The binder covers a largely helical surface of dephospho-CoA kinase from an unclassified Bacteroidota, where a patch of aromatic and aliphatic side chains lies among polar and charged ones.

Target sequence: MLRIGLTGGIGSGKTTVAKIFAKLNVPIFYGDDEAKKILISNNVKQMLKEEWGEEVFYDNKDVNKAALANIVFNDVVELQKLNGIIHPELLNEFDKWAIDKENEGYKYVILEAAILFEAGFQAFVNKTICVSATDEERIERVLKRDKATREQVISRMKNQWPQKKVIEISDYEIKNSSSDMILETIANLHNLFLN

Starting minibinder, 78 residues: MDEAKQIAEAMVKYLARVLEKVKNASKEDRKELFEEFHSDFLFNSAIFFDDGDDEEDEAFDLPEEAFSEAKDLVESLL

This is the structural model for those sequences.
């Protein structure tokens, strides 16, 4: 079974592309959402307790993210320990999910993540797709969606890897600009990944 | 105290240490060192902050601005 990474910077329309693949009955693992959940998983909580003790938990046994942040952002060795716990657990969650989808008979699955390459998630997949758009279209889409100022959107775009770099290292590009044939491109990739 | 604000302040202090480390590194090492920190910043931001929580979005403005300034400064040193 083929594992596909789907990425795109802020405002590229990655979510729209993901929804179209979902309508084609392609299973999607939402990597950004799963990364946010990993700290509250029972397995990670046990590893955090073994490493840093009860100090990184509230009395109700929820993770105290502020306490953890104060430890790991104060010492690079501690940050490396945290990332060495989190990154393998994310891989294991995706791998288990992907194996279940293979056993269900799916021909390919998608790992969707805005920071696919930046977070090293490309190692989890066989092929990658970058959803792209012009900088101006990306800015306009975010301004319509969010409360952010134009300057804040530009800053968020600059803090991600440059879109050109991500396009260059991706196996495929889906151009999601106003003049592009997005549905035809998606249909062609879908037929490619089924065969 | 606001959990999101405490996380943001810790990240800003971390970024300040990274910037000093990069400034003190050799010119040859600066690019690779900062690229490693860039990847770590993006990964840990996704771990510690939720999208769509207004309080967490507001708290993340501070480390996001600090990172943008650090990136601009590092690029001027390359």

All structures here are modeled, so every effect on binding is a prediction rather than a measurement. Each mutant is built on the best design so far, called the reference, and compared with it. Target residues are always labelled as such; all others belong to the binder.

## Mutant 1

Problem: What follows from changing R to E at position 17, in helix 1, and E to S at position 64, in helix 3?

Solution: The mutant ranks about level with the start, which remains the reference. E17 gives up arginine's hydrogen bonds to target F73 and N74. S64 loses a salt bridge to target R156 but adds a hydrogen bond to target N159. That bond, and a new one from K13 to target N74, may offset the losses.

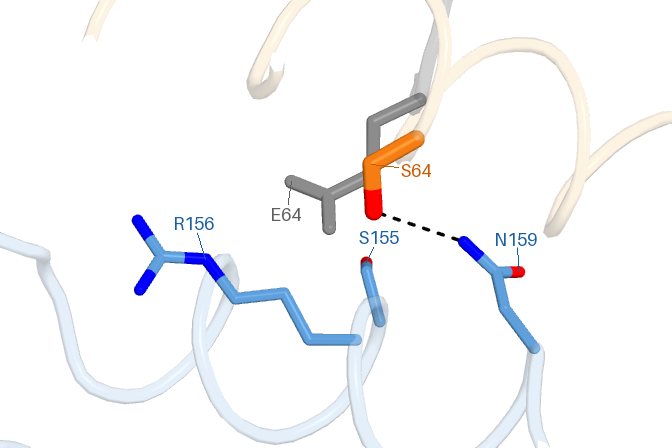
E to S at position 64, with the old side chain gray, the new one orange, and target S155, R156 and N159 blue. Dashes in these pictures mark polar contacts in a single prediction; a bond that most other predictions lack is treated as absent in the text.

## Mutant 2

Problem: Helix 2 takes F to Y at position 37 and N to A at position 44. How does it fare?

Solution: Predicted affinity increases, and this becomes the reference. Y37 rests against target V76, whereas phenylalanine had no lasting contact. A44 drops asparagine's hydrogen bond to target N83, keeps target F73 and adds target L79. A small nonpolar group plausibly suits these hydrophobic neighbors, though either mutation could supply the gain.

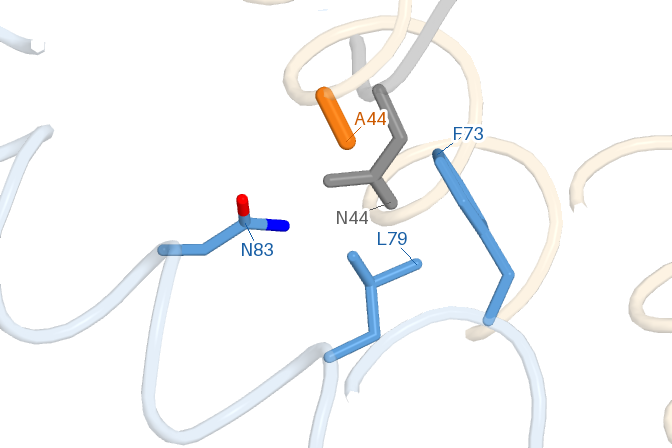
N to A at position 44, beside target F73, L79 and N83.

## Mutant 3

Problem: What does D to E at position 40, in helix 2, do by itself?

Solution: The mutant ranks lower and is dropped. Aspartate's hydrogen bond to target Q80 becomes a simple contact, and glutamate adds a bond to target N83. Since the charge is unchanged, the extra methylene probably places the carboxylate less favorably.

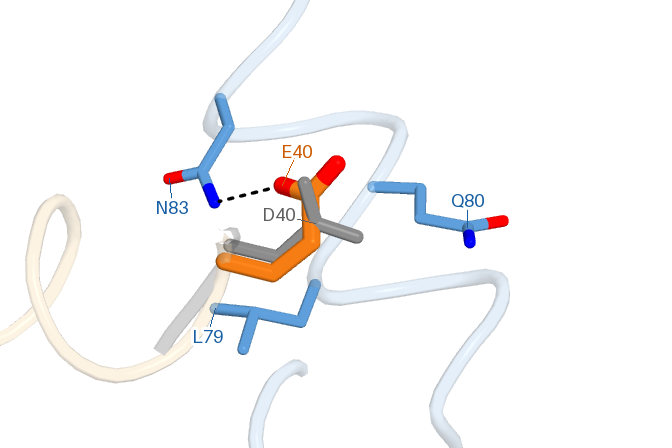
D to E at position 40, with target L79, Q80 and N83.

## Mutant 4

Problem: Each helix takes a mutation: R to A at position 17, A to M at position 44 and S to G at position 68. What results?

Solution: The set is expected to reduce affinity, so the reference stands. A17 loses the hydrogen bonds to target N74, and G68, like serine, hardly meets the target. M44 extends to target L82, N83 and I86, while D40 loses its bond to target Q80. Methionine may crowd this site, but its effect is not isolated.

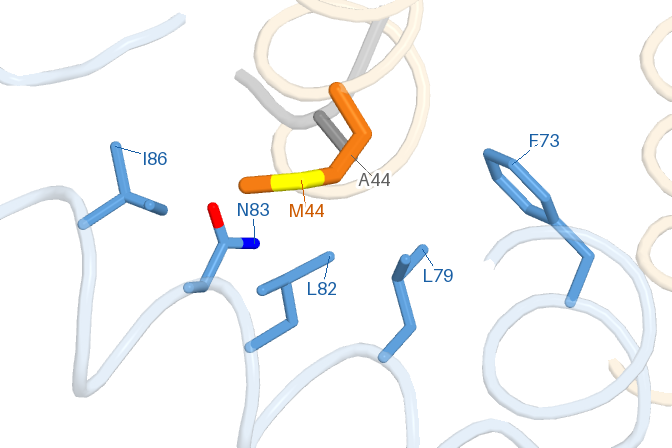
A to M at position 44, among target F73, L79, L82, N83 and I86.

## Mutant 5

Problem: How do K to G at position 21, F to V at position 43 and A to P at position 59 affect the design?

Solution: It ranks worse, and none is kept. G21 lets go of target V76. In helix 2, V43 loses the ring's contacts with target I86, L90 and F121, picking up target I115 and E118. Position 59 stays clear of the target. Lost hydrophobic burial is a likely cost, and glycine and proline may also destabilize helices 1 and 3.

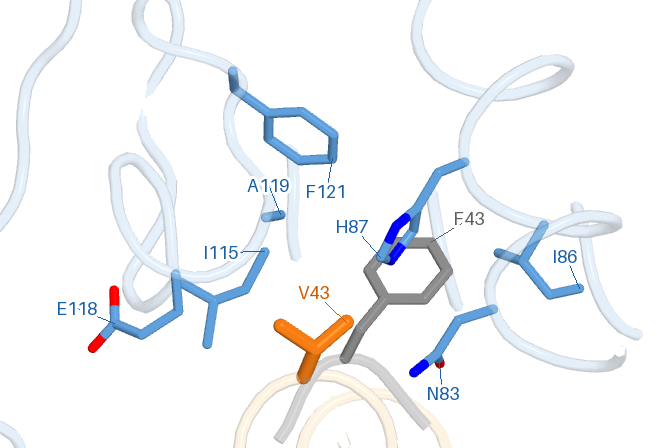
F to V at position 43, with target I86, I115, E118 and F121.

## Mutant 6

Problem: Consider A to L at position 44 together with D to Q at position 53, in a loop. Where does this mutant rank?

Solution: It ranks far lower and is discarded. L44 gains target L82 and N83 but loses target F73, and Q53 lacks the former backbone hydrogen bond to target R145. E36 and D40 both lose their bonds to target Q80. As with methionine, bulk at position 44 may displace helix 2, although the loop mutation could contribute.

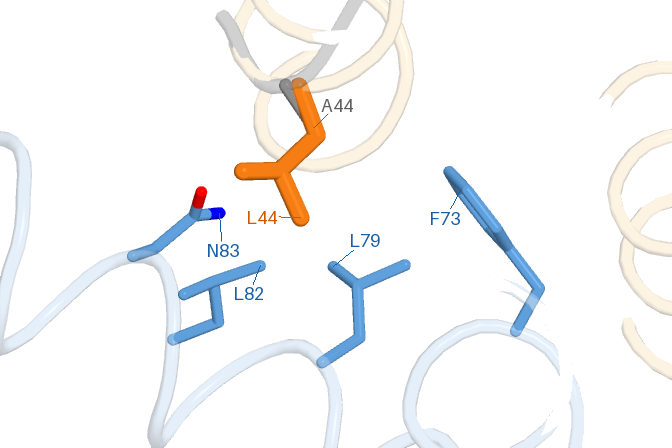
A to L at position 44, near target F73, L79, L82 and N83.

## Mutant 7

Problem: What is the effect of M to W at position 11, in helix 1, plus L to Q at position 42, in helix 2?

Solution: Predicted affinity decreases sharply, leaving the reference in place. W11 still meets target F73, and Q42 retains target E118 while adding a hydrogen bond to the backbone of target N159. These contacts do not explain the drop; perhaps rigid tryptophan fits less well than flexible methionine.

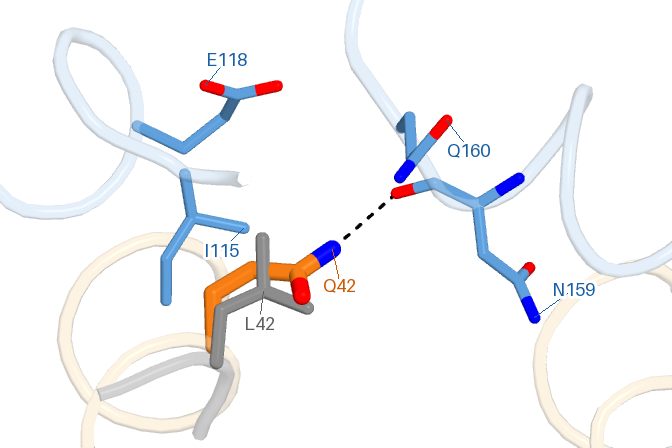
L to Q at position 42, with target I115, E118, N159 and Q160.

## Mutant 8

Problem: Suppose helix 1 takes I to V at position 7 and helix 2 takes F to M at position 41. What happens?

Solution: Predicted affinity is essentially unchanged, and neither mutation is adopted. Valine preserves isoleucine's contacts with target K65 and A69, suggesting that a slightly smaller branched side chain suffices. Position 41 only grazes target L79 with either residue.

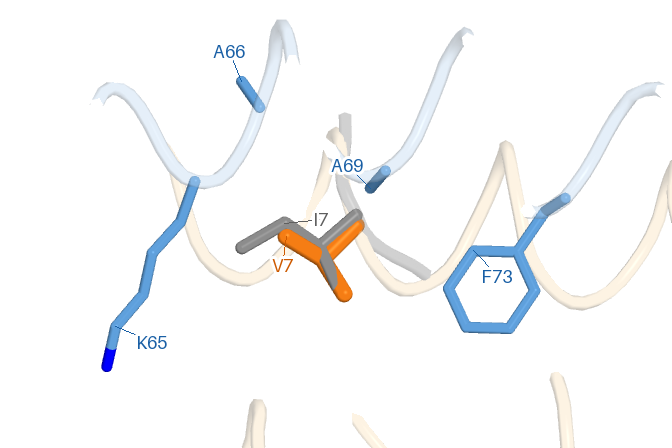
I to V at position 7, facing target K65, A66, A69 and F73.

## Mutant 9

Problem: How does the design respond to I to V at position 47, E to M at position 64 and S to V at position 68?

Solution: The mutant is superior by the score and becomes the reference. In helix 2, V47 keeps target L39 but releases target I86. In helix 3, M64 trades the salt bridge with target R156 for packing and a backbone hydrogen bond at target N159. V68 settles against target S155 and K158, which serine only brushed. Nonpolar packing by helix 3 may be responsible, but the three effects cannot be separated.

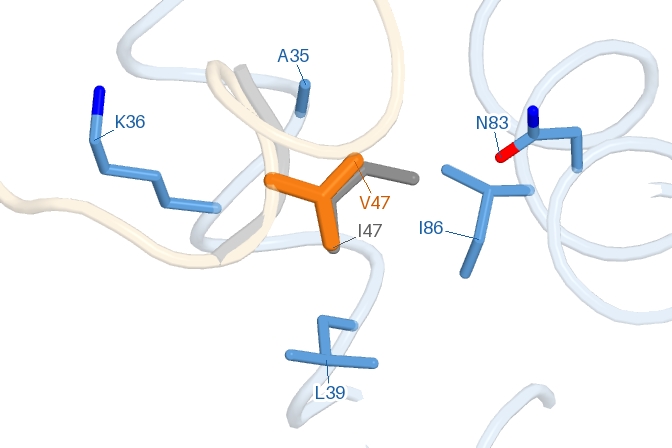
I to V at position 47, with target A35, K36, L39 and I86.

## Mutant 10

Problem: What comes of A to G at position 10, in helix 1, and L to N at position 42?

Solution: The ranking hardly moves, so the reference stays. G10 loses most of alanine's contact with target A69 and F73. N42 remains against target E118 and hydrogen-bonds to target N159, while H38 and M64 lose their bonds to that residue. Gains and losses may roughly cancel.

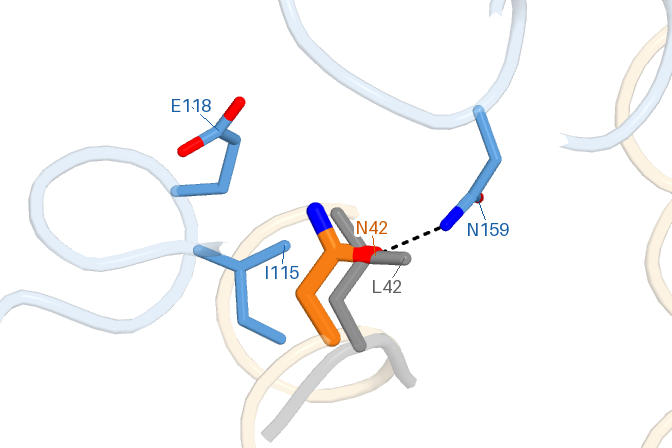
L to N at position 42, beside target I115, E118 and N159.

## Mutant 11

Problem: Take E to Y at position 3, S to K at position 39 and F to W at position 43. How does the mutant compare?

Solution: It is inferior by the score and is set aside. Position 3 remains at the fringe of the interface. K39 loses serine's hydrogen bond to the backbone of target E118. W43 gains target L90 and A119 but loses target I86, and D40 no longer bonds to target Q80. The larger ring may disturb its neighbors, though it is not tested alone.

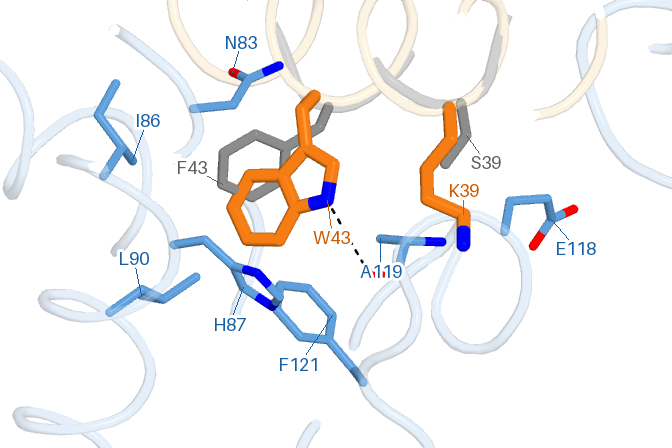
F to W at position 43 and S to K at position 39, with target I86, L90, E118 and A119.

## Mutant 12

Problem: What should be expected from Y to L at position 14, in helix 1, and Y to K at position 37, in helix 2?

Solution: The pair is expected to reduce affinity greatly and is not retained. L14 keeps target F73 and V76 but exchanges hydrophobic target L79 for charged target D75. K37 still reaches target V76, while K21 no longer does. Two tyrosine rings probably cover this nonpolar patch better than leucine and lysine can.

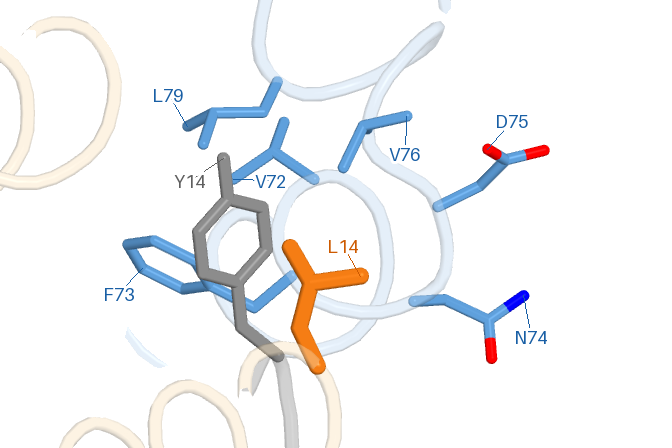
Y to L at position 14, with target F73, D75, V76 and L79.

## Mutant 13

Problem: Helix 3 takes one mutation, F to A at position 67. What is the outcome?

Solution: The mutant ranks higher and is the new reference. Both side chains make only glancing contact with target N159, so the contacts leave the gain unexplained. Removing a bulky, little-used ring might let helix 3 sit more comfortably.

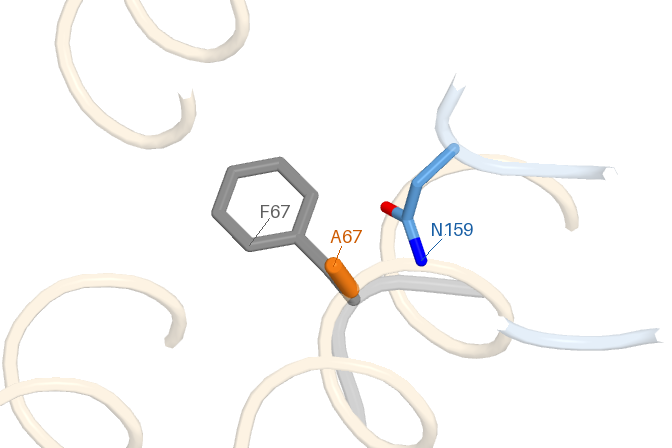
F to A at position 67, near target N159.

## Mutant 14

Problem: How does A to Y at position 46, in helix 2, affect the ranking?

Solution: It stays about the same, and alanine is kept. Where alanine scarcely reaches the target, tyrosine lies against target D32, A114 and I115 and hydrogen-bonds to target Q160. However, D40 loses its bond to target Q80, which may cancel the benefit.

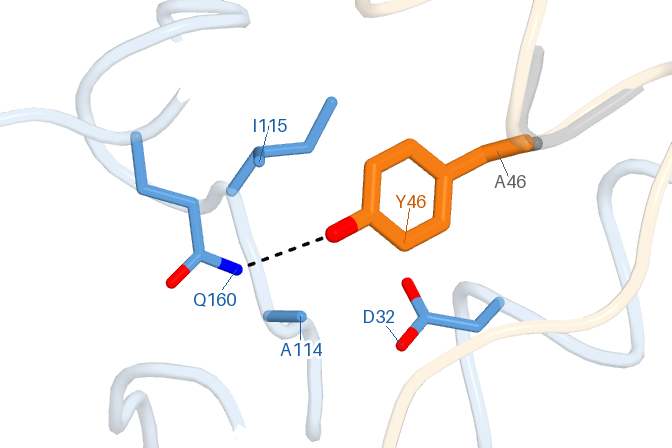
A to Y at position 46, among target D32, A114, I115 and Q160.

## Mutant 15

Problem: Helix 1 receives I to R at position 7 and M to E at position 11. What follows?

Solution: The mutant ranks far worse, and the reference holds. R7 keeps target A69 but loses target K65, while E11 takes methionine's place against target F73. Both mutations put charge against nonpolar surface, where shedding water is probably costly, and target K65 may also repel the arginine.

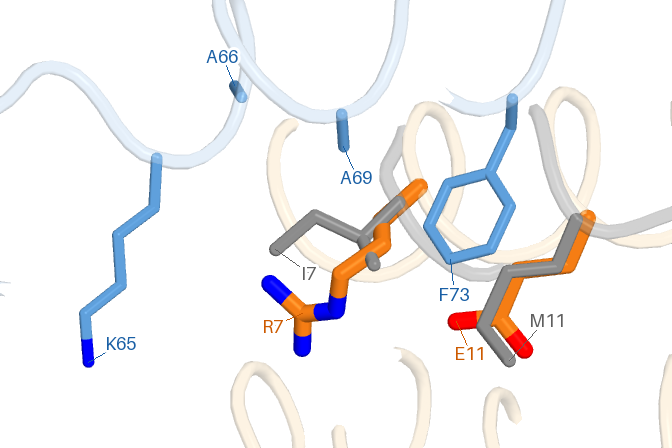
I to R at position 7 and M to E at position 11, with target K65, A66, A69 and F73.

## Mutant 16

Problem: What do S to A at position 39, in helix 2, and K to M at position 71, in helix 3, do together?

Solution: Predicted affinity holds roughly steady, and the reference is unchanged. A39 and M71 forfeit hydrogen bonds to the backbones of target E118 and K158, respectively. M71 now touches target N159, and F60 meets target R156. Either those bonds are worth little or the new packing compensates.

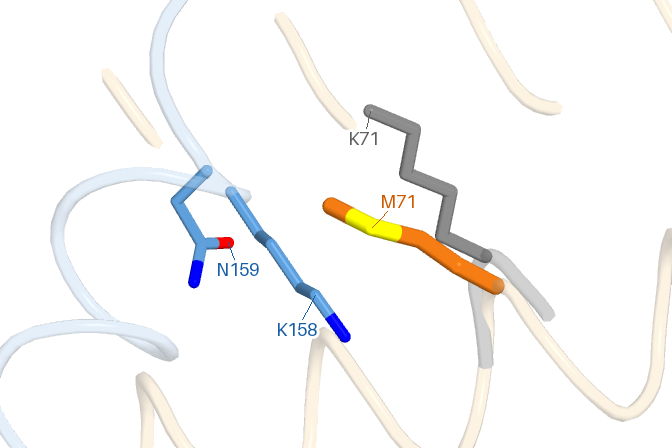
K to M at position 71, beside target K158 and N159.

## Mutant 17

Problem: Where do I to W at position 7, K to V at position 13 and A to S at position 67 leave the design?

Solution: It is far inferior by the score and is rejected. W7 only skims target K65 and A69, where isoleucine sat closely. Position 13 remains marginal, and S67 gains a hydrogen bond to target N159 as H38 loses one. Tryptophan may be too bulky for position 7, although the other mutations could share the cost.

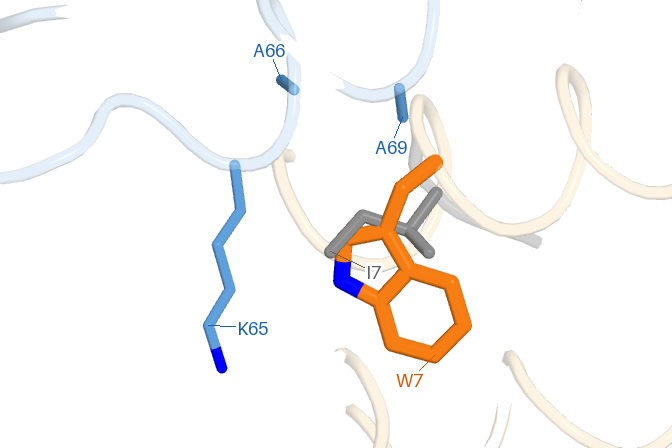
I to W at position 7, facing target K65, A66 and A69.

## What this target wants

The best design is mutant 13, which ranks far higher than the start and has a confidently predicted interface. It carries F to Y at position 37, N to A at position 44, I to V at position 47, E to M at position 64, F to A at position 67 and S to V at position 68.

Final sequence: MDEAKQIAEAMVKYLARVLEKVKNASKEDRKELFEEYHSDFLFASAVFFDDGDDEEDEAFDLPMEAAVEAKDLVESLL

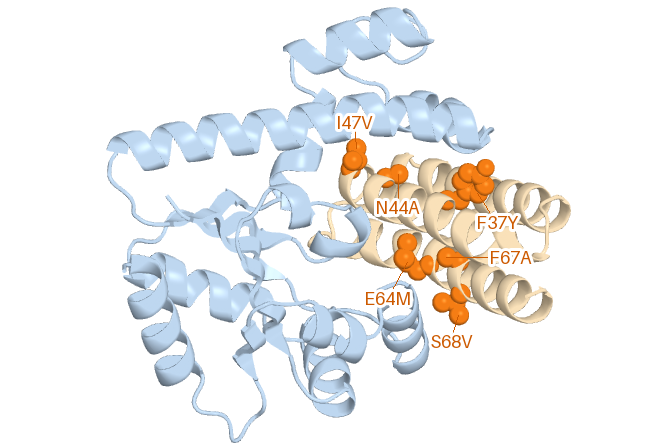
The final complex, with the target pale blue, the binder pale orange and side chains that differ from the start as orange spheres.

The predictions favor a nonpolar face over target A69, F73, V76 and L79: isoleucine or valine at position 7, methionine at 11, tyrosines at 14 and 37, and a small alanine at 44. F48, never mutated, also lies on this patch. At position 43 they favor phenylalanine, set against target I86, L90 and F121.

Around that core, they favor aspartate at position 40, bonded to target Q80, and alanine at 67, both supported by single mutations. M64 and V68 supply nonpolar contact along target S155, K158 and N159.

Most other evidence comes from combined mutations and is less certain. It argues against charge or tryptophan at positions 7 and 11, bulk at 44, valine or tryptophan at 43, and replacing both tyrosines. Overall, the predictions favor side chains sized to their sites over those that merely add contacts.